Student: The target is Drosophila melanogaster sex-regulated protein janus-B: MKMFKSLRLLPHIVSPFQKCYSTDLISLVGVPRVKITKGQNRYLLVNIHTHGFTKYGRVIVRGADVDNHLAVFDSILEELEPEGICAKILGGGRILNEAENKKIKIYGTSRTFGGADHTRTRNILQAWTTYKDFKITVKQ

The starting nanobody, numbered sequentially, is: EVQLVESGGGLVQPGRSLTLSCAASGFTFPPSAMGWYRQAPGKQRELVAAISNEGSIYADSVKGRFTISRDNAKNSIYLQMNSLRPEDTALYYCAAKLAGERRIYWGQGTQVTVSS

The two are predicted to dock like this:
Amino acid sequence: MKMFKSLRLLPHIVSPFQKCYSTDLISLVGVPRVKITKGQNRYLLVNIHTHGFTKYGRVIVRGADVDNHLAVFDSILEELEPEGICAKILGGGRILNEAENKKIKIYGTSRTFGGADHTRTRNILQAWTTYKDFKITVKQ
Amino acid sequence: EVQLVESGGGLVQPGRSLTLSCAASGFTFPPSAMGWYRQAPGKQRELVAAISNEGSIYADSVKGRFTISRDNAKNSIYLQMNSLRPEDTALYYCAAKLAGERRIYWGQGTQVTVSS
């Protein structure tokens, strides 16, 4: 497979990796911080970044009503690969989203991906416009 | 044909303000993200700020001083640059990213020079 991450010179500067470092960050801003469903979710906590350049990563939450955490992972890859975005799974668990009661419970682990830092997940959800007024609890 | 046209650059004194504009045209669909990069002589091009429907991000060096905004009706983005410093001197490029494409579209750049 031929890689087109080639080094490129601009008329007024010389930098072998400048375009790769700079240009990929714009892709991250378009990725929603939170995607979960109502009711029971298996979820993954994910650090997204540009390929080979983790300095400017963002942490996102992805959940779905699915049979296993690998299905959540596959969905993340389908979302991110066309954008040129890499993902590192930080662990998983479960989210019970009782949206009609404005309550969320975060708990459990992923057998495949290990346990996530649920406090971090709670903080991300609490900052998200949809869930800012929710009571969000973490359970070991 | 995709075009990104920057304007608003110039020579300003330290501590003053400047607004950059970028008009986008020729896209079949609106870009999923747009932003500003800058490049000083002898330095790597770096992100300044980017915006999408999901929010915005800023380089640490400009947080609190620069604001990116978007006007969808005019298919344009803006960069309000307050409290300008000599180290903000650079060629400023507009950039656009289409959903599902790894390619970044670039403008020609507009020069900002901050000096006494």

Tutor: All structures and binding effects here are predicted, not measured.

Student: Can I order M34A/S52I/K97R without worrying about losing binding?

Tutor: No, predicted binding drops sharply. Originally, binder Ser52 hydrogen-bonds to the backbone of target Val29, and binder Lys97 forms a salt bridge with target Glu83. Isoleucine lacks serine's hydroxyl, but the variant cannot be placed reliably, so the cause is unclear.

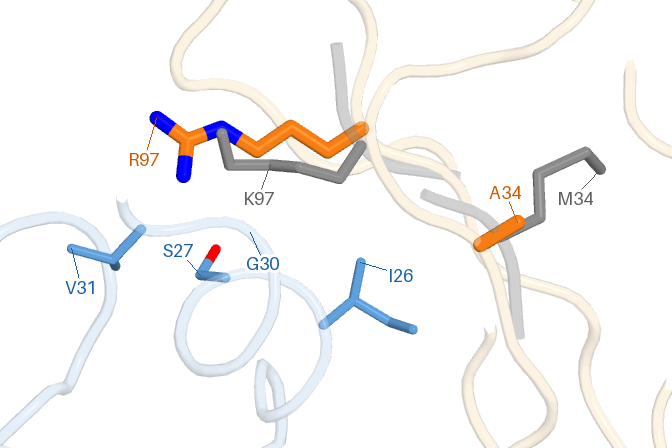
K97R and M34A near target Ile26 and Ser27 (blue), with the old binder overlaid on the new pose, old side chains gray and new ones orange. Throughout, dashed lines are the polar contacts of just the one model drawn; some don't hold up in repeat predictions, and the text doesn't count them.

Student: What verdict would you give E54D/I57V?

Tutor: Favourable; predicted binding goes up. Binder Glu54 lies against target Pro32, whereas the shorter aspartate meets target Trp128 and hydrogen-bonds to the Arg33 backbone. Binder position 57 touches target Val29 either way. Either substitution could be responsible, and both enter the working design.

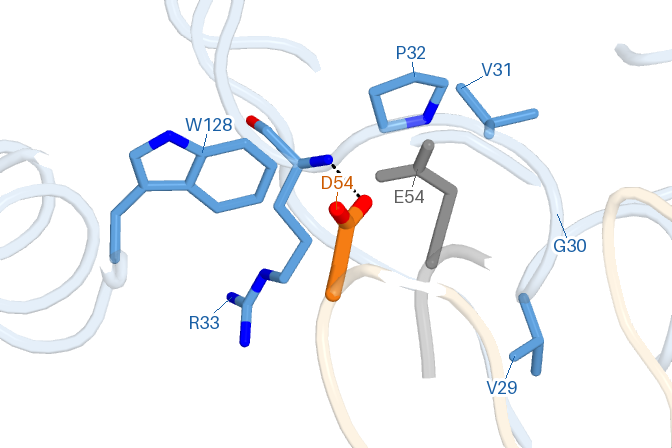
E54D with target Pro32, Arg33 and Trp128.

Student: Does G55I/A99V/R103P weaken or strengthen the grip?

Tutor: It strengthens the modelled grip slightly, and all three are kept. Binder Ile55 reaches target Arg58, where glycine has no lasting contact, while binder Val99 and Pro103 make no stable contacts. Binder Asp60 also gains a salt bridge to target Lys55, so no single substitution earns the credit.

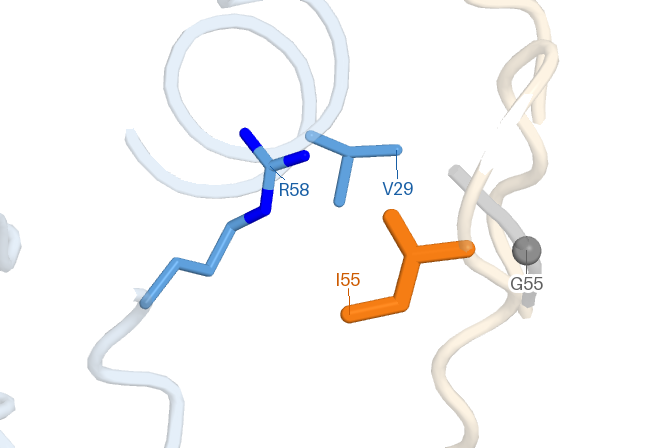
G55I near target Val29 and Arg58, with the old binder overlaid on the new pose.

Student: Real talk, is I55W bad news?

Tutor: No, good news: predicted binding rises, and Trp55 joins the working design. It keeps isoleucine's contact with target Arg58, adds Leu28 and Val29, and hydrogen-bonds to the Val29 backbone. The indole probably suits this patch by offering both a broad surface and an NH donor.

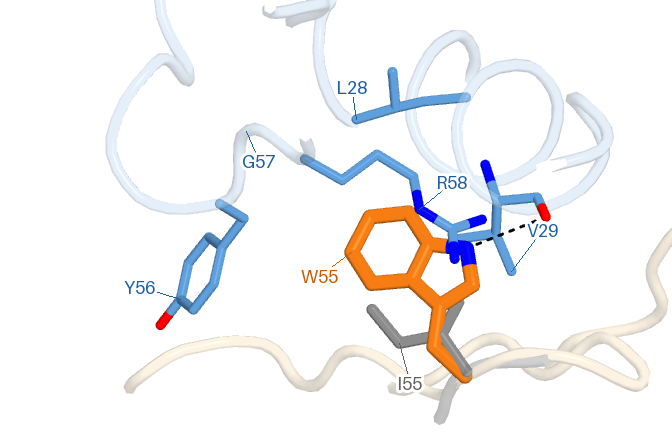
I55W with target Leu28, Val29 and Arg58.

Student: Can I safely order I51L/S52L/A96K?

Tutor: No, binding is expected to fall steeply. Binder Leu52 touches target Val29 and Gly30 but forfeits serine's hydrogen bond. Binder positions 51 and 96 only graze the target before and after, though changing them might disturb the nanobody itself.

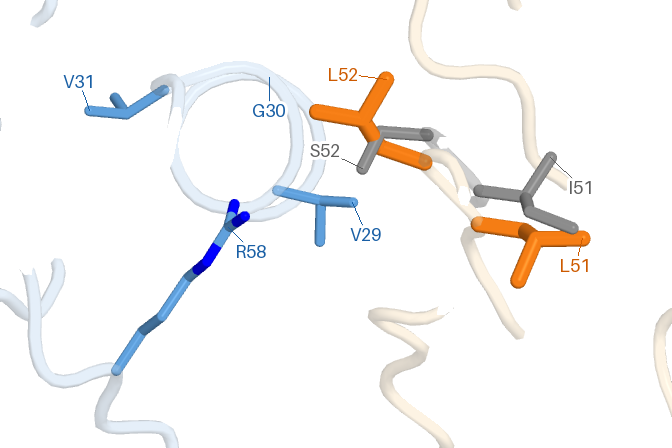
S52L and I51L near target Val29 and Gly30.

Student: What is your verdict on M34Y/S52I/W55T?

Tutor: Very unfavourable; computed binding plunges. No dependable pose emerges to explain it. The variant does remove binder Ser52 and Trp55, both hydrogen-bond partners of the target's Val29 backbone, which may contribute.

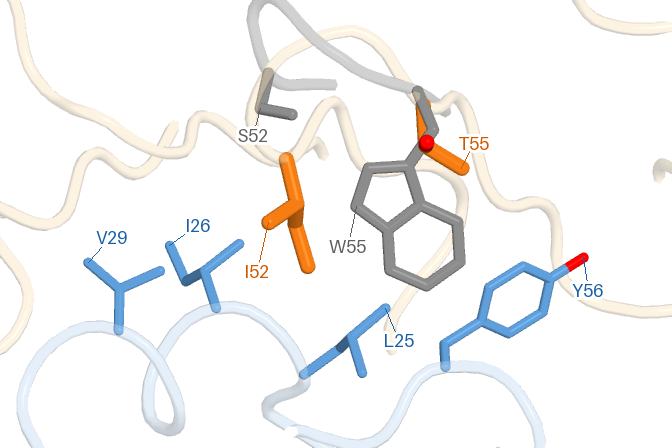
W55T and S52I near target Val29 and Tyr56, with the old binder overlaid on the new pose.

Student: Would S52Y/D54L loosen or tighten the grip?

Tutor: It greatly loosens the predicted grip. Binder Tyr52 spreads across target Val29, Gly30, Pro32 and Trp128, without serine's hydrogen bond. Binder position 54 leaves target Trp128, and binder Trp55 stops packing against target Leu28 and Val29, suggesting that tyrosine crowds its neighbours.

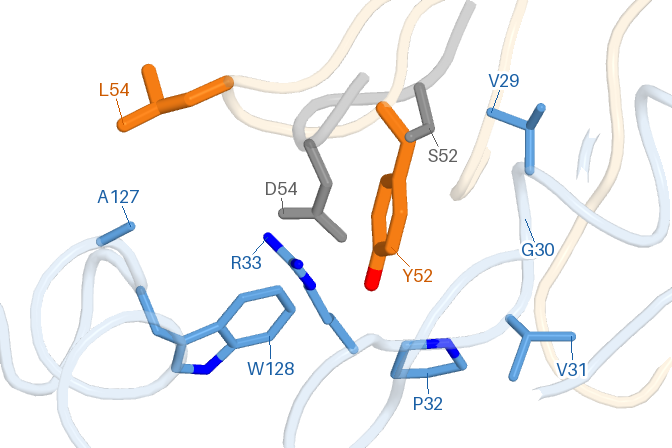
S52Y and D54L near target Val29, Pro32 and Trp128.

Student: Is W55H bad news for binding?

Tutor: Yes, predicted binding suffers. Histidine still touches target Val29 and Arg58, even hydrogen-bonding to the latter, but loses Leu28. Binder positions 52 and 55 both lose their bonds to the target's Val29 backbone. The smaller ring apparently fills this patch less well.

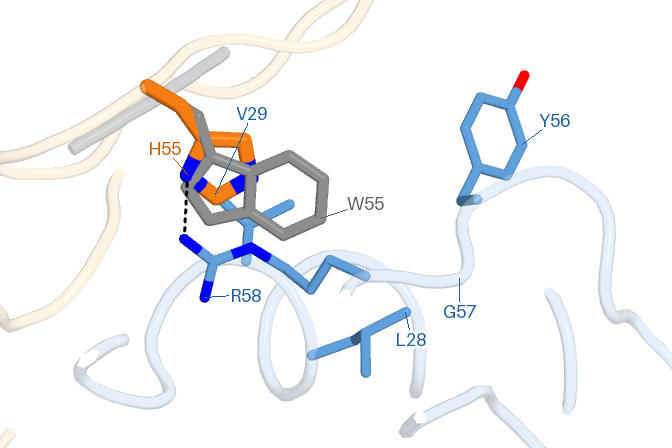
W55H with target Leu28, Val29 and Arg58.

Student: Can I order S32N/W55I without losing binding?

Tutor: Yes, binding is predicted to hold steady, though the working design stays unchanged. Of tryptophan's target partners, isoleucine retains only Arg58. Binder Asn32 keeps serine's contact with target Gly30 and adds a hydrogen bond to its backbone, which may compensate.

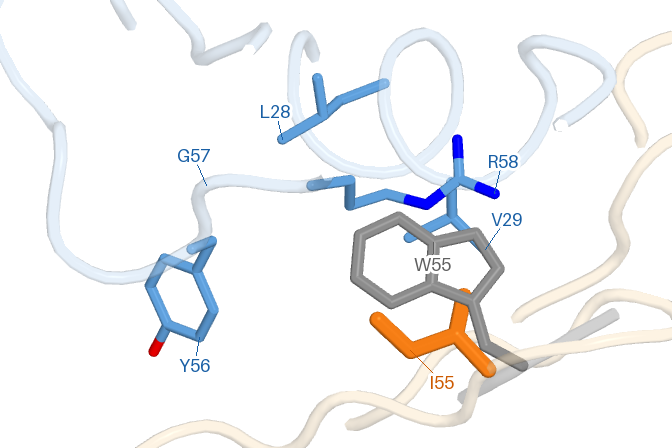
W55I near target Leu28, Val29 and Arg58.

Student: How would you judge A33D/A50L/D54M?

Tutor: Unfavourable; predicted binding goes far down, leaving no trustworthy pose. In the working design, both binder alanines sit against target Val29, and binder Asp54 meets target Trp128. Charge or bulk may fit badly at those close nonpolar contacts, but the effects cannot be separated.

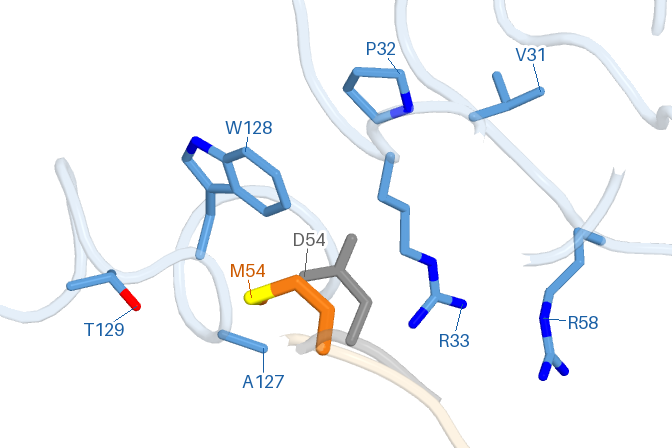
D54M near target Pro32, Arg33 and Trp128.

Student: Does S32N/W55I/L98I strengthen or weaken the hold?

Tutor: It probably weakens the predicted hold. Binder Ile55 only brushes target Val29 and Arg58, and this time binder Asn32 touches target Gly30 without a hydrogen bond, perhaps leaving tryptophan's loss uncompensated. Binder position 98 has no persistent contact either way.

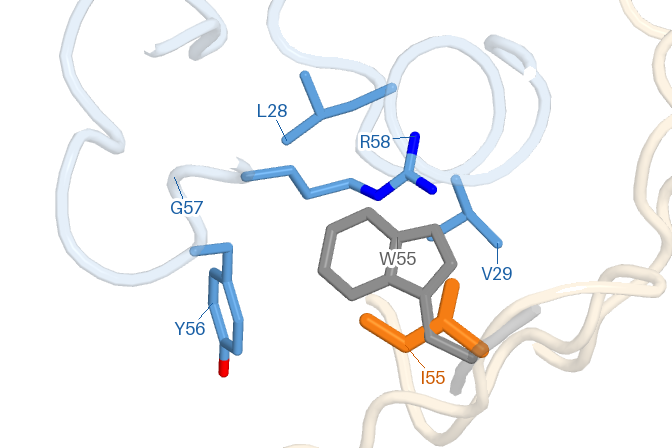
W55I beside target Val29 and Arg58.

Student: Frankly, is S32T/R102L bad news?

Tutor: No, the prediction is neutral, and neither is kept. Binder Thr32 meets target Gly30 as serine does. Binder Leu102 retains arginine's contact with target Pro82 and adds Pro16, so a positive charge seems dispensable there.

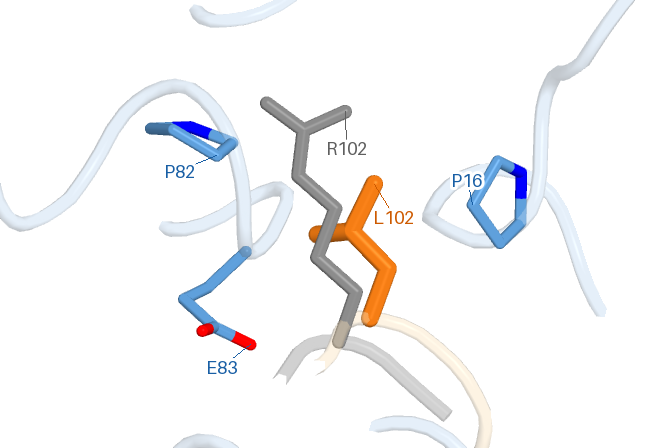
R102L with target Pro16, Pro82 and Glu83.

Student: Can I order A50Y/V57L without risking binding?

Tutor: No, expect a large drop in modelled binding. Both larger side chains keep their target partners, with tyrosine adding Leu25 and leucine adding Tyr56. However, binder Tyr37 loses its packing against target Ile26, and binder Leu47 leaves target Leu25. The added bulk plausibly displaces these framework contacts.

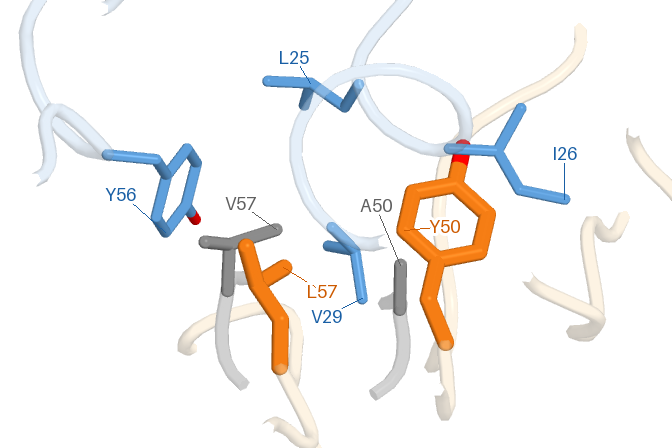
A50Y and V57L with target Leu25, Ile26, Val29 and Tyr56.

Student: What verdict does Y58H get?

Tutor: Neutral; predicted binding is flat, and tyrosine stays. Binder position 58 hydrogen-bonds to target Tyr56 through its own backbone in both cases, which probably explains the tolerance.

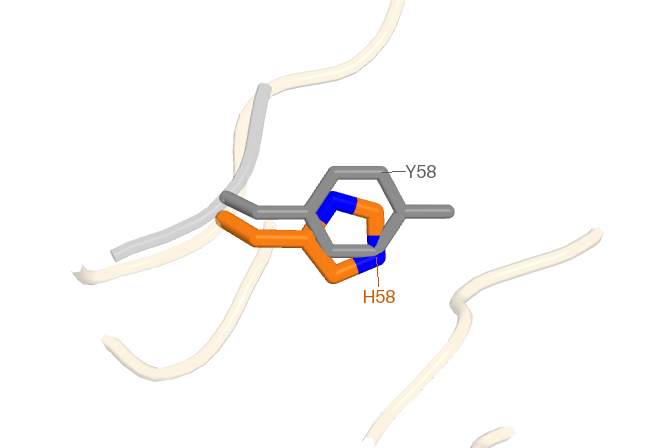
Y58H, with no target residue close enough to draw.

Student: Which design is best overall?

Tutor: The one carrying E54D/G55W/I57V/A99V/R103P. It is predicted to bind far better than the start, with moderate confidence in its interface: EVQLVESGGGLVQPGRSLTLSCAASGFTFPPSAMGWYRQAPGKQRELVAAISNDWSVYADSVKGRFTISRDNAKNSIYLQMNSLRPEDTALYYCAAKLVGERPIYWGQGTQVTVSS

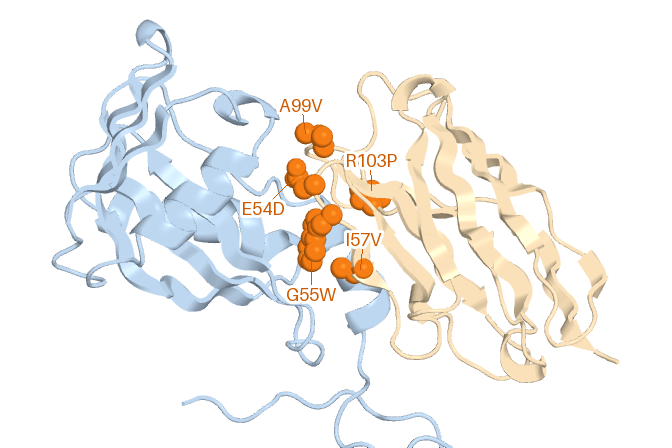
The final complex, with the target pale blue, the binder pale orange and side chains that differ from the start as orange spheres.

Student: What does this target want from a binder?

Tutor: The predictions favour a close nonpolar fit around the target's helical Leu25, Ile26, Leu28 and Val29, plus hydrogen bonds to nearby backbone. On the binder, that means small Ala33 and Ala50, aliphatic Leu47, Val57 and Ile104, and donors at Tyr37 and Ser52. A large aromatic donor, Trp55, has the clearest support, beating isoleucine and histidine in single substitutions. Around this core, binder Asp54 rests against target Trp128, while binder Asp60 and Lys97 pair with target Lys55 and Glu83, respectively.

The predictions tolerate some change at binder positions 32, 58 and 102. They disfavour bulk at 50 or 52, and possibly charge at 33 or nonpolar side chains at 54, though those warnings all come from combined substitutions.